The target is spore coat protein GerQ from Bacillaceae.

Target sequence: MQPSGGYLPPQGQPGQPMQPMQPGQLATAAPSPAAFLEQSYVENILRANRGKIATVYMTFTGQTQEQVFVGYIIGAGRDHIALKDVNSNKTYILLQIYLDYITFDEQITYPFPT

Starting binder: EVYPFDDPEMTKKVVKKFKKIAKRNGIDFDVKSEDDIEESLINFLKALLKKLGSSSLIFKIPGVVFVID

All structures and binding effects here are computed predictions, not measurements.

## Position 54

Q: Binder Ser54, in a loop, rests against target Thr103. Does alanine in its place weaken binding?

A: No, it is predicted to strengthen it, and this mutant becomes the reference, the design that further changes build on. Ala54 keeps the contact, suggesting the hydroxyl is dispensable. The binder also shifts, bringing its Leu52 against target Tyr57.

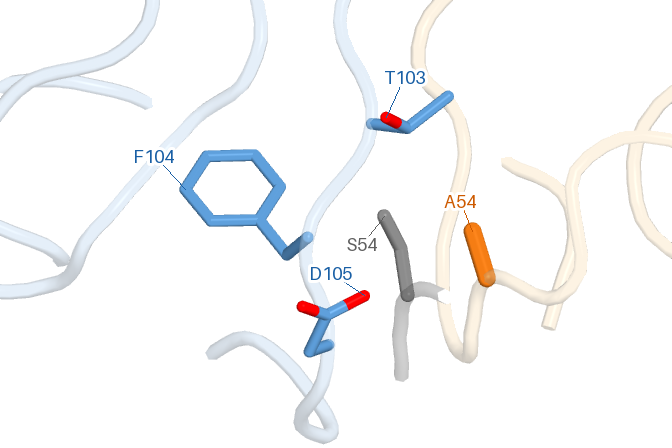
Alanine in place of binder Ser54 near target Thr103, Phe104 and Asp105, with the old side chain gray, the new orange and the target blue. Here and below, any dashes link polar atoms that lie close in one sampled model; the text follows the consensus of the predictions, so the two can differ.

## Position 42

Q: Binder Ile42, in the second helix, has no steady target contact. True or false: a mutant with glutamine here would outperform the reference.

A: False, it is predicted to bind far worse and is dropped. No reliable bound arrangement emerges. Perhaps isoleucine supports the binder's own core, where a polar amide would fit poorly.

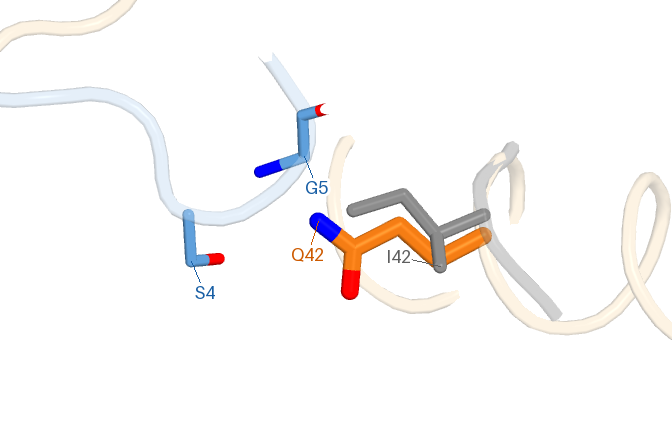
Glutamine in place of binder Ile42, overlaid on the earlier pose, with target Ser4 and Gly5.

## Position 28

Q: Binder Asp28 lies in a loop without lasting target contact. What is the effect of proline in its place?

A: Positive, by prediction, and the change is kept. Pro28 makes no steady contact either, but the binder moves and its Lys60 meets target Leu99. Proline may help by stiffening the loop.

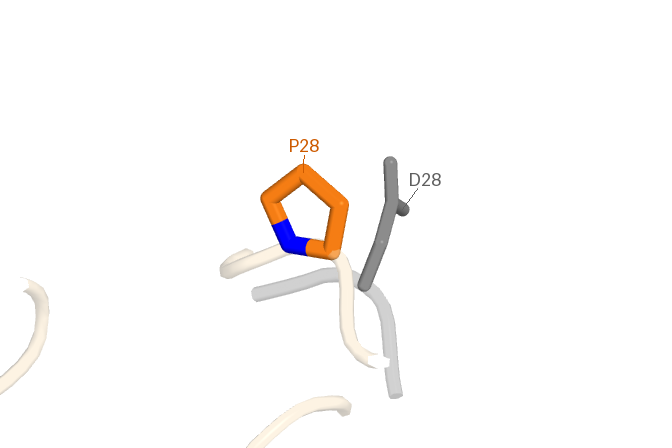
Proline in place of binder Asp28, with no target residue close enough to draw.

## Positions 55 and 69

Q: Binder Ser55, in the first strand, hydrogen-bonds to the backbones of target Phe104 and Asp105 and lies against Asp105 and Glu106. The binder's terminal Asp69 grazes target Gln107. What are lysine in place of Ser55 and asparagine in place of Asp69 likely to do to binding?

A: Likely enhance it, and both are kept. Lys55 loses the Asp105 bond but retains the other contacts, while Asn69 packs against Gln107 and bonds to the backbone of target Ile108. A more positive binder may suit this acidic stretch, though neither change can be credited alone.

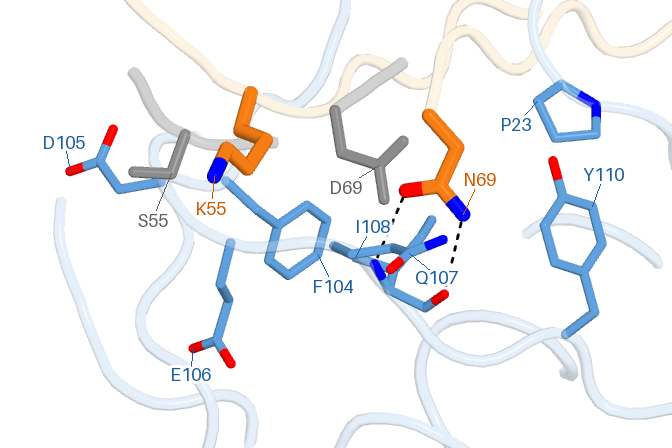
Lysine in place of binder Ser55 and asparagine in place of Asp69, near target Phe104 through Ile108.

## Positions 1 and 63

Q: Binder Glu1 has no steady contact, while the backbone of binder Gly63, in a loop, hydrogen-bonds to target Glu38. Do valine in place of Glu1 and isoleucine in place of Gly63 hurt binding?

A: Yes, predicted binding suffers badly, and both are dropped. Val1 makes no steady contact, Ile63 only brushes Glu38, and the shifted binder loses packing against target Val42 and Ile45. The loop may need glycine's flexibility, but the pair leaves the cause uncertain.

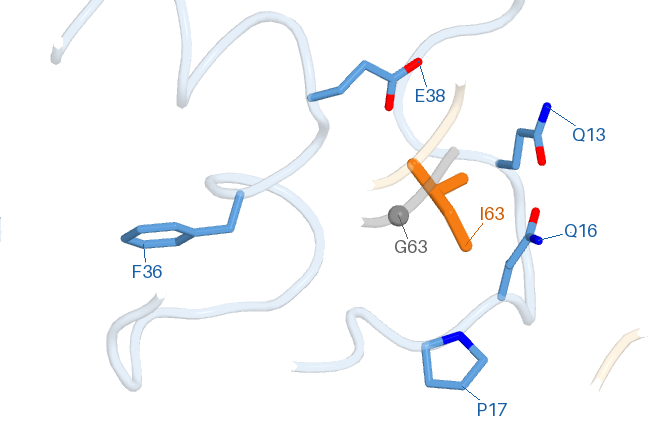
Isoleucine in place of binder Gly63, near target Phe36 and Glu38.

## Position 20

Q: Binder Lys20, in the first helix, just reaches target Thr59. What happens to affinity with arginine in its place?

A: Predicted affinity rises, and this mutant becomes the reference. Arg20 packs against and hydrogen-bonds to Thr59 and forms a salt bridge with target Asp100. Its broad guanidinium group probably engages both partners more readily than lysine's amine.

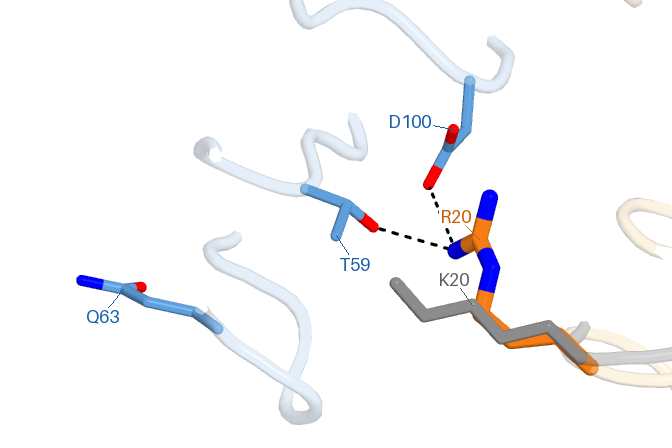
Arginine in place of binder Lys20, with target Thr59, Gln63 and Asp100.

## Position 10

Q: Binder Met10, in the first helix, has no stable target contact. Does phenylalanine in its place weaken binding?

A: No, predicted binding looks unaffected, so the reference stands. The binder shifts, but the ring finds no steady partner on the target.

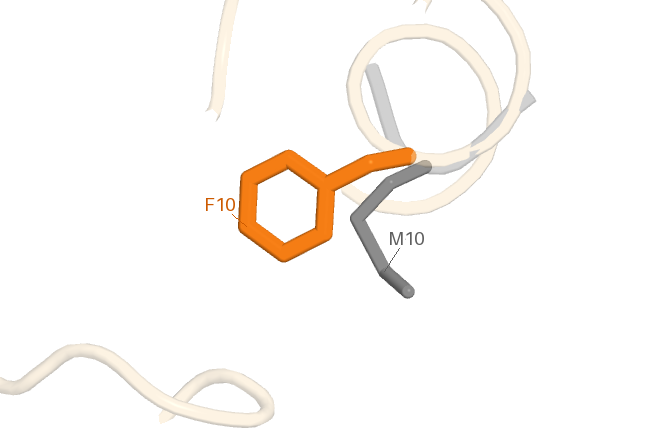
Phenylalanine in place of binder Met10, with the old binder overlaid on the new pose and no target residue nearby.

## Position 1

Q: Binder Glu1 still makes no steady contact. True or false: a mutant with glutamine here would outperform the reference.

A: False, the two are predicted to tie, and glutamate stays. Gln1 is equally unengaged. This tolerance hints that position 63 caused the earlier pair's decline, although valine was never tried alone.

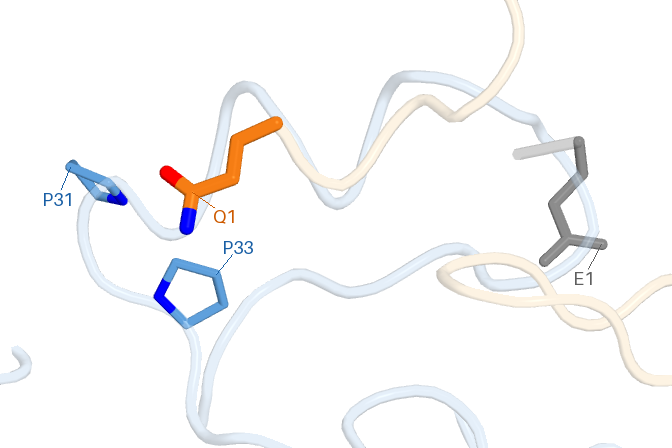
Glutamine in place of binder Glu1, with the old binder overlaid on the new pose, near target Pro31 and Pro33.

## Position 59

Q: Binder Phe59, in the first strand, packs against target Tyr101. What is the effect of valine in its place?

A: Negative, strongly so in the prediction, and phenylalanine stays. Val59 only skims target Asp100 and Tyr101, and neighbouring binder Ile58 loses target Ile45. Valine seems too short to replace the aromatic packing.

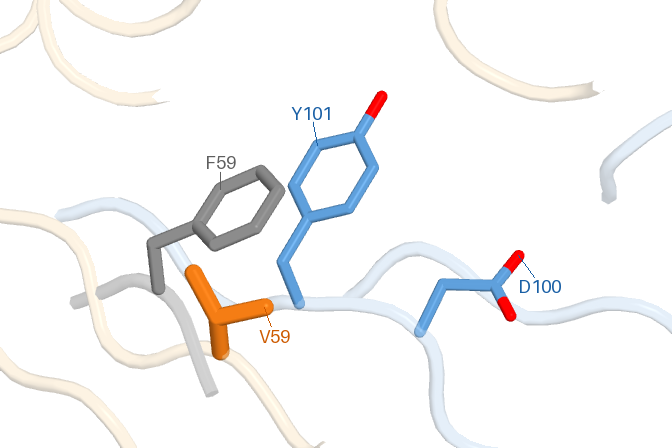
Valine in place of binder Phe59, with target Asp100 and Tyr101.

## Position 57

Q: Binder Leu57, on the same strand, touches target Thr103. What is phenylalanine in its place likely to do to binding?

A: Likely diminish it sharply, so the change is dropped. Phe57 contacts target Tyr101 instead. That swap does not explain the decline, but a large rigid ring may crowd this spot.

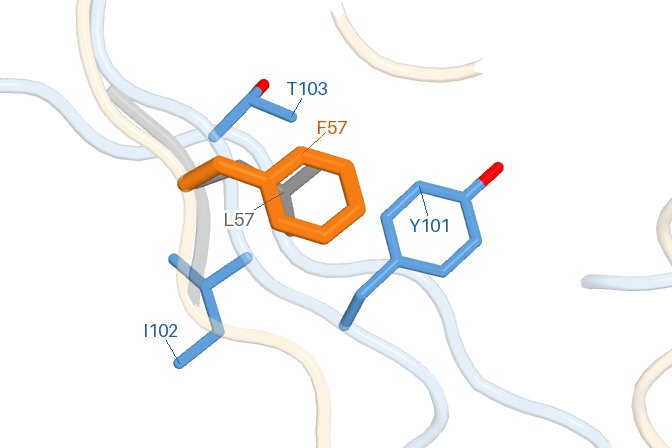
Phenylalanine in place of binder Leu57, with target Tyr101, Ile102 and Thr103.

## Position 65

Q: Binder Val65, in the second strand, lies against target Glu38, Tyr41 and Val42. Does alanine in its place hurt binding?

A: No, predicted binding is essentially unchanged, and valine stays. Ala65 gives up that packing but makes a backbone hydrogen bond with target Ser40, while binder Ile42 reaches target Ala35 and Leu37. The rearrangement may offset the loss.

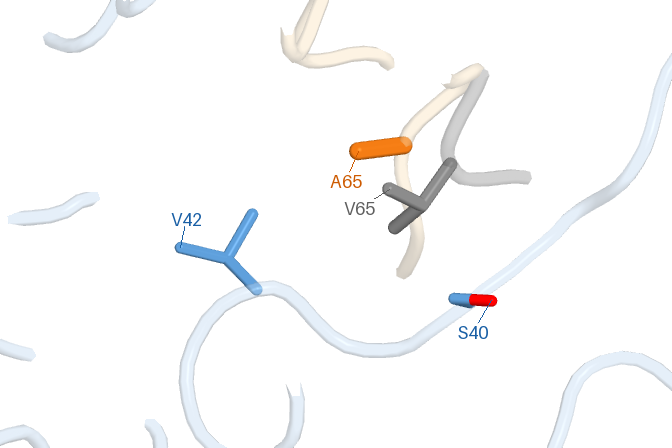
Alanine in place of binder Val65, with the old binder overlaid on the new pose, near target Ser40 and Val42.

## Position 61

Q: Binder Ile61, in the first strand, grazes target Glu38. What happens to affinity with alanine in its place?

A: Predicted affinity rises, and the change is kept. Ala61 also only grazes Glu38. Elsewhere, binder Lys17 bonds to the backbone of target Leu99, and binder Leu57 trades target Thr103 for Tyr101. These contacts do not clearly explain the gain.

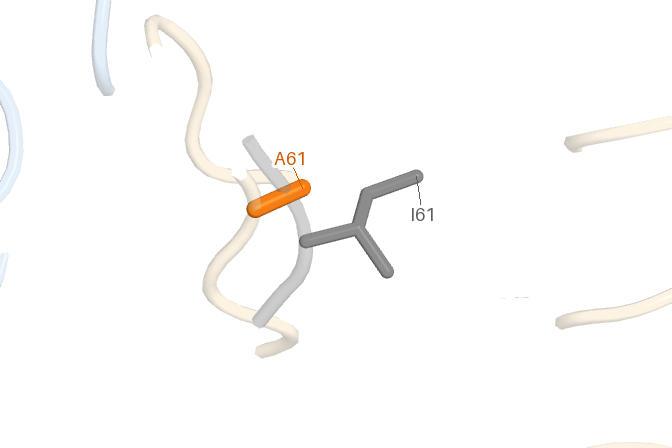
Alanine in place of binder Ile61, with no target residue close enough to draw.

## Position 58

Q: Binder Ile58 packs against target Ile45, Phe104 and Ile108 and pairs backbones with target Ile102. Does valine in its place weaken binding?

A: No, predicted binding is about level, and the reference stands. Val58 keeps only Ile45 and the backbone pairing, which may be enough for a smaller hydrophobic residue.

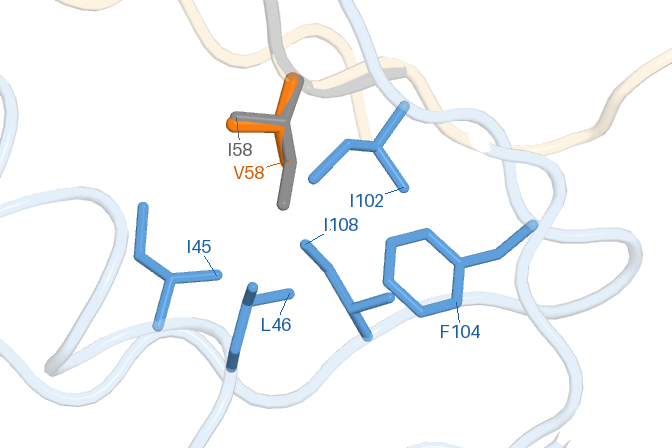
Valine in place of binder Ile58, among target Ile45, Leu46, Ile102, Phe104 and Ile108.

## Position 35

Q: Binder Asp35 sits in a loop with no steady target contact. True or false: a mutant with lysine here would outperform the reference.

A: False, a tie is predicted, and aspartate stays. Lys35 finds no partner, and a new salt bridge between binder Lys60 and target Glu38 brings no evident benefit.

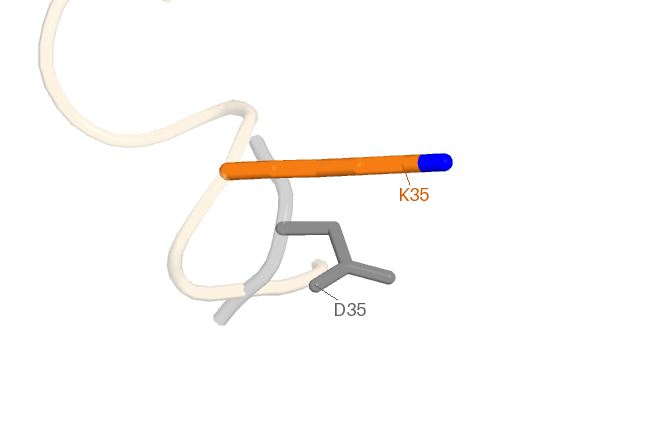
Lysine in place of binder Asp35, with no target residue close enough to draw.

## Position 57 again

Q: Binder Leu57 now rests on target Tyr101. What is the effect of methionine in its place?

A: Neutral, by prediction, so leucine stays. Met57 touches both target Tyr101 and Thr103, while binder Ser56 loses packing against target Phe104 and Ile108. A flexible chain may fit where phenylalanine's ring does not.

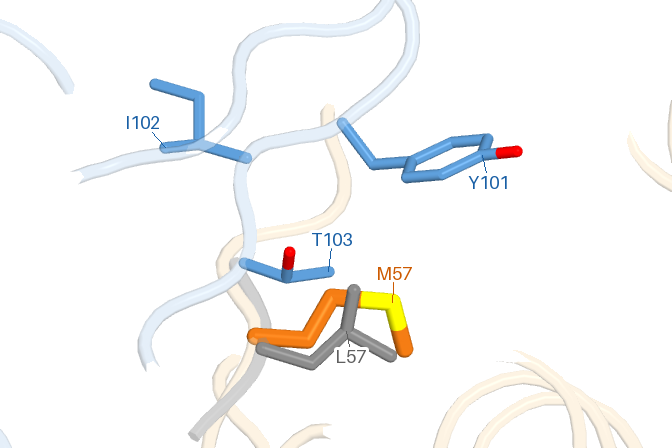
Methionine in place of binder Leu57, with target Tyr101, Ile102 and Thr103.

## Position 24

Q: Binder Arg24, in the first helix, hydrogen-bonds to target Thr59 and the Thr64 backbone, lies against Glu66 and forms a salt bridge with Asp100. What is serine in its place likely to do to binding?

A: Likely nothing, and the reference stands. Ser24 retains only a faint touch on Thr64. Binder Arg20, which also engages Thr59 and Asp100, may make this arginine redundant.

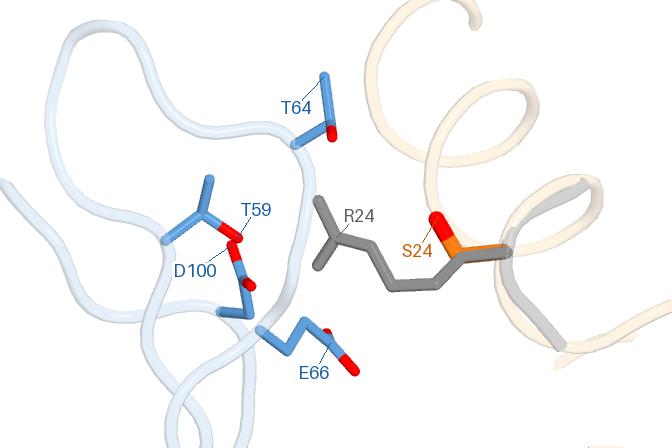
Serine in place of binder Arg24, with target Thr59, Thr64, Glu66 and Asp100.

## Position 24 again

Q: Binder Arg24 still spans target Thr59, Thr64, Glu66 and Asp100. Does glutamine in its place hurt binding?

A: No, predicted binding barely changes, and arginine stays. Gln24 keeps the Thr64 bond and Glu66 contact, and binder Asn25 gains a hydrogen bond to target Tyr101. Again, the charge here appears optional.

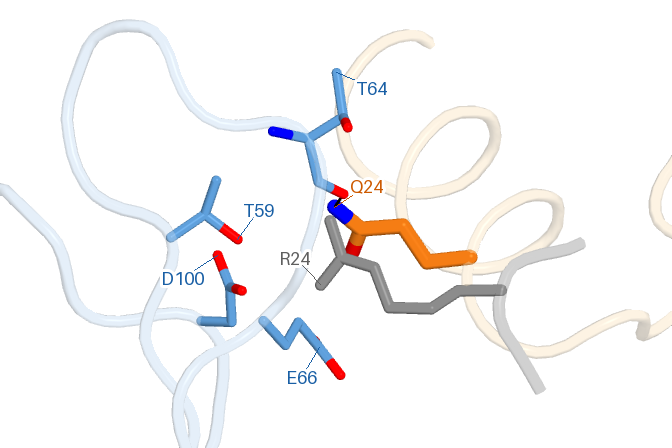
Glutamine in place of binder Arg24, with target Thr59, Thr64, Glu66 and Asp100.

## What the target wants

The best design carries Arg20, Pro28, Ala54, Lys55, Ala61 and Asn69. It is predicted to bind far better than the start, with a confidently modelled interface.

Final binder: EVYPFDDPEMTKKVVKKFKRIAKRNGIPFDVKSEDDIEESLINFLKALLKKLGAKSLIFKAPGVVFVIN

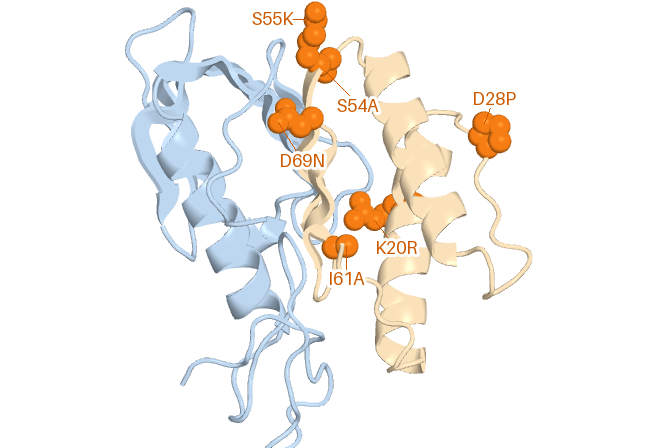
The final complex, with the target pale blue, the binder pale orange and side chains that differ from the start as orange spheres.

The predictions favor a binder strand, residues 55 to 60, that pairs with the backbone of target Asp100, Ile102 and Phe104. On the binder, position 59 wants an aromatic ring against target Tyr101, position 58 isoleucine or valine against target Ile45, and position 57 leucine or methionine. Binder Ile21, Leu48 and Leu52 add hydrophobic packing around target Tyr101.

Binder Lys17 and Arg20 supply positive charge for target Asp100, and with them present, position 24 is forgiving. Alanine is favored at binder positions 54 and 61, proline at 28, and Lys55 with Asn69 as a pair beside the target's acidic loop.

In the binder, the predictions argue against valine at 59, phenylalanine at 57, glutamine at 42 and, less certainly, a bulky replacement for Gly63.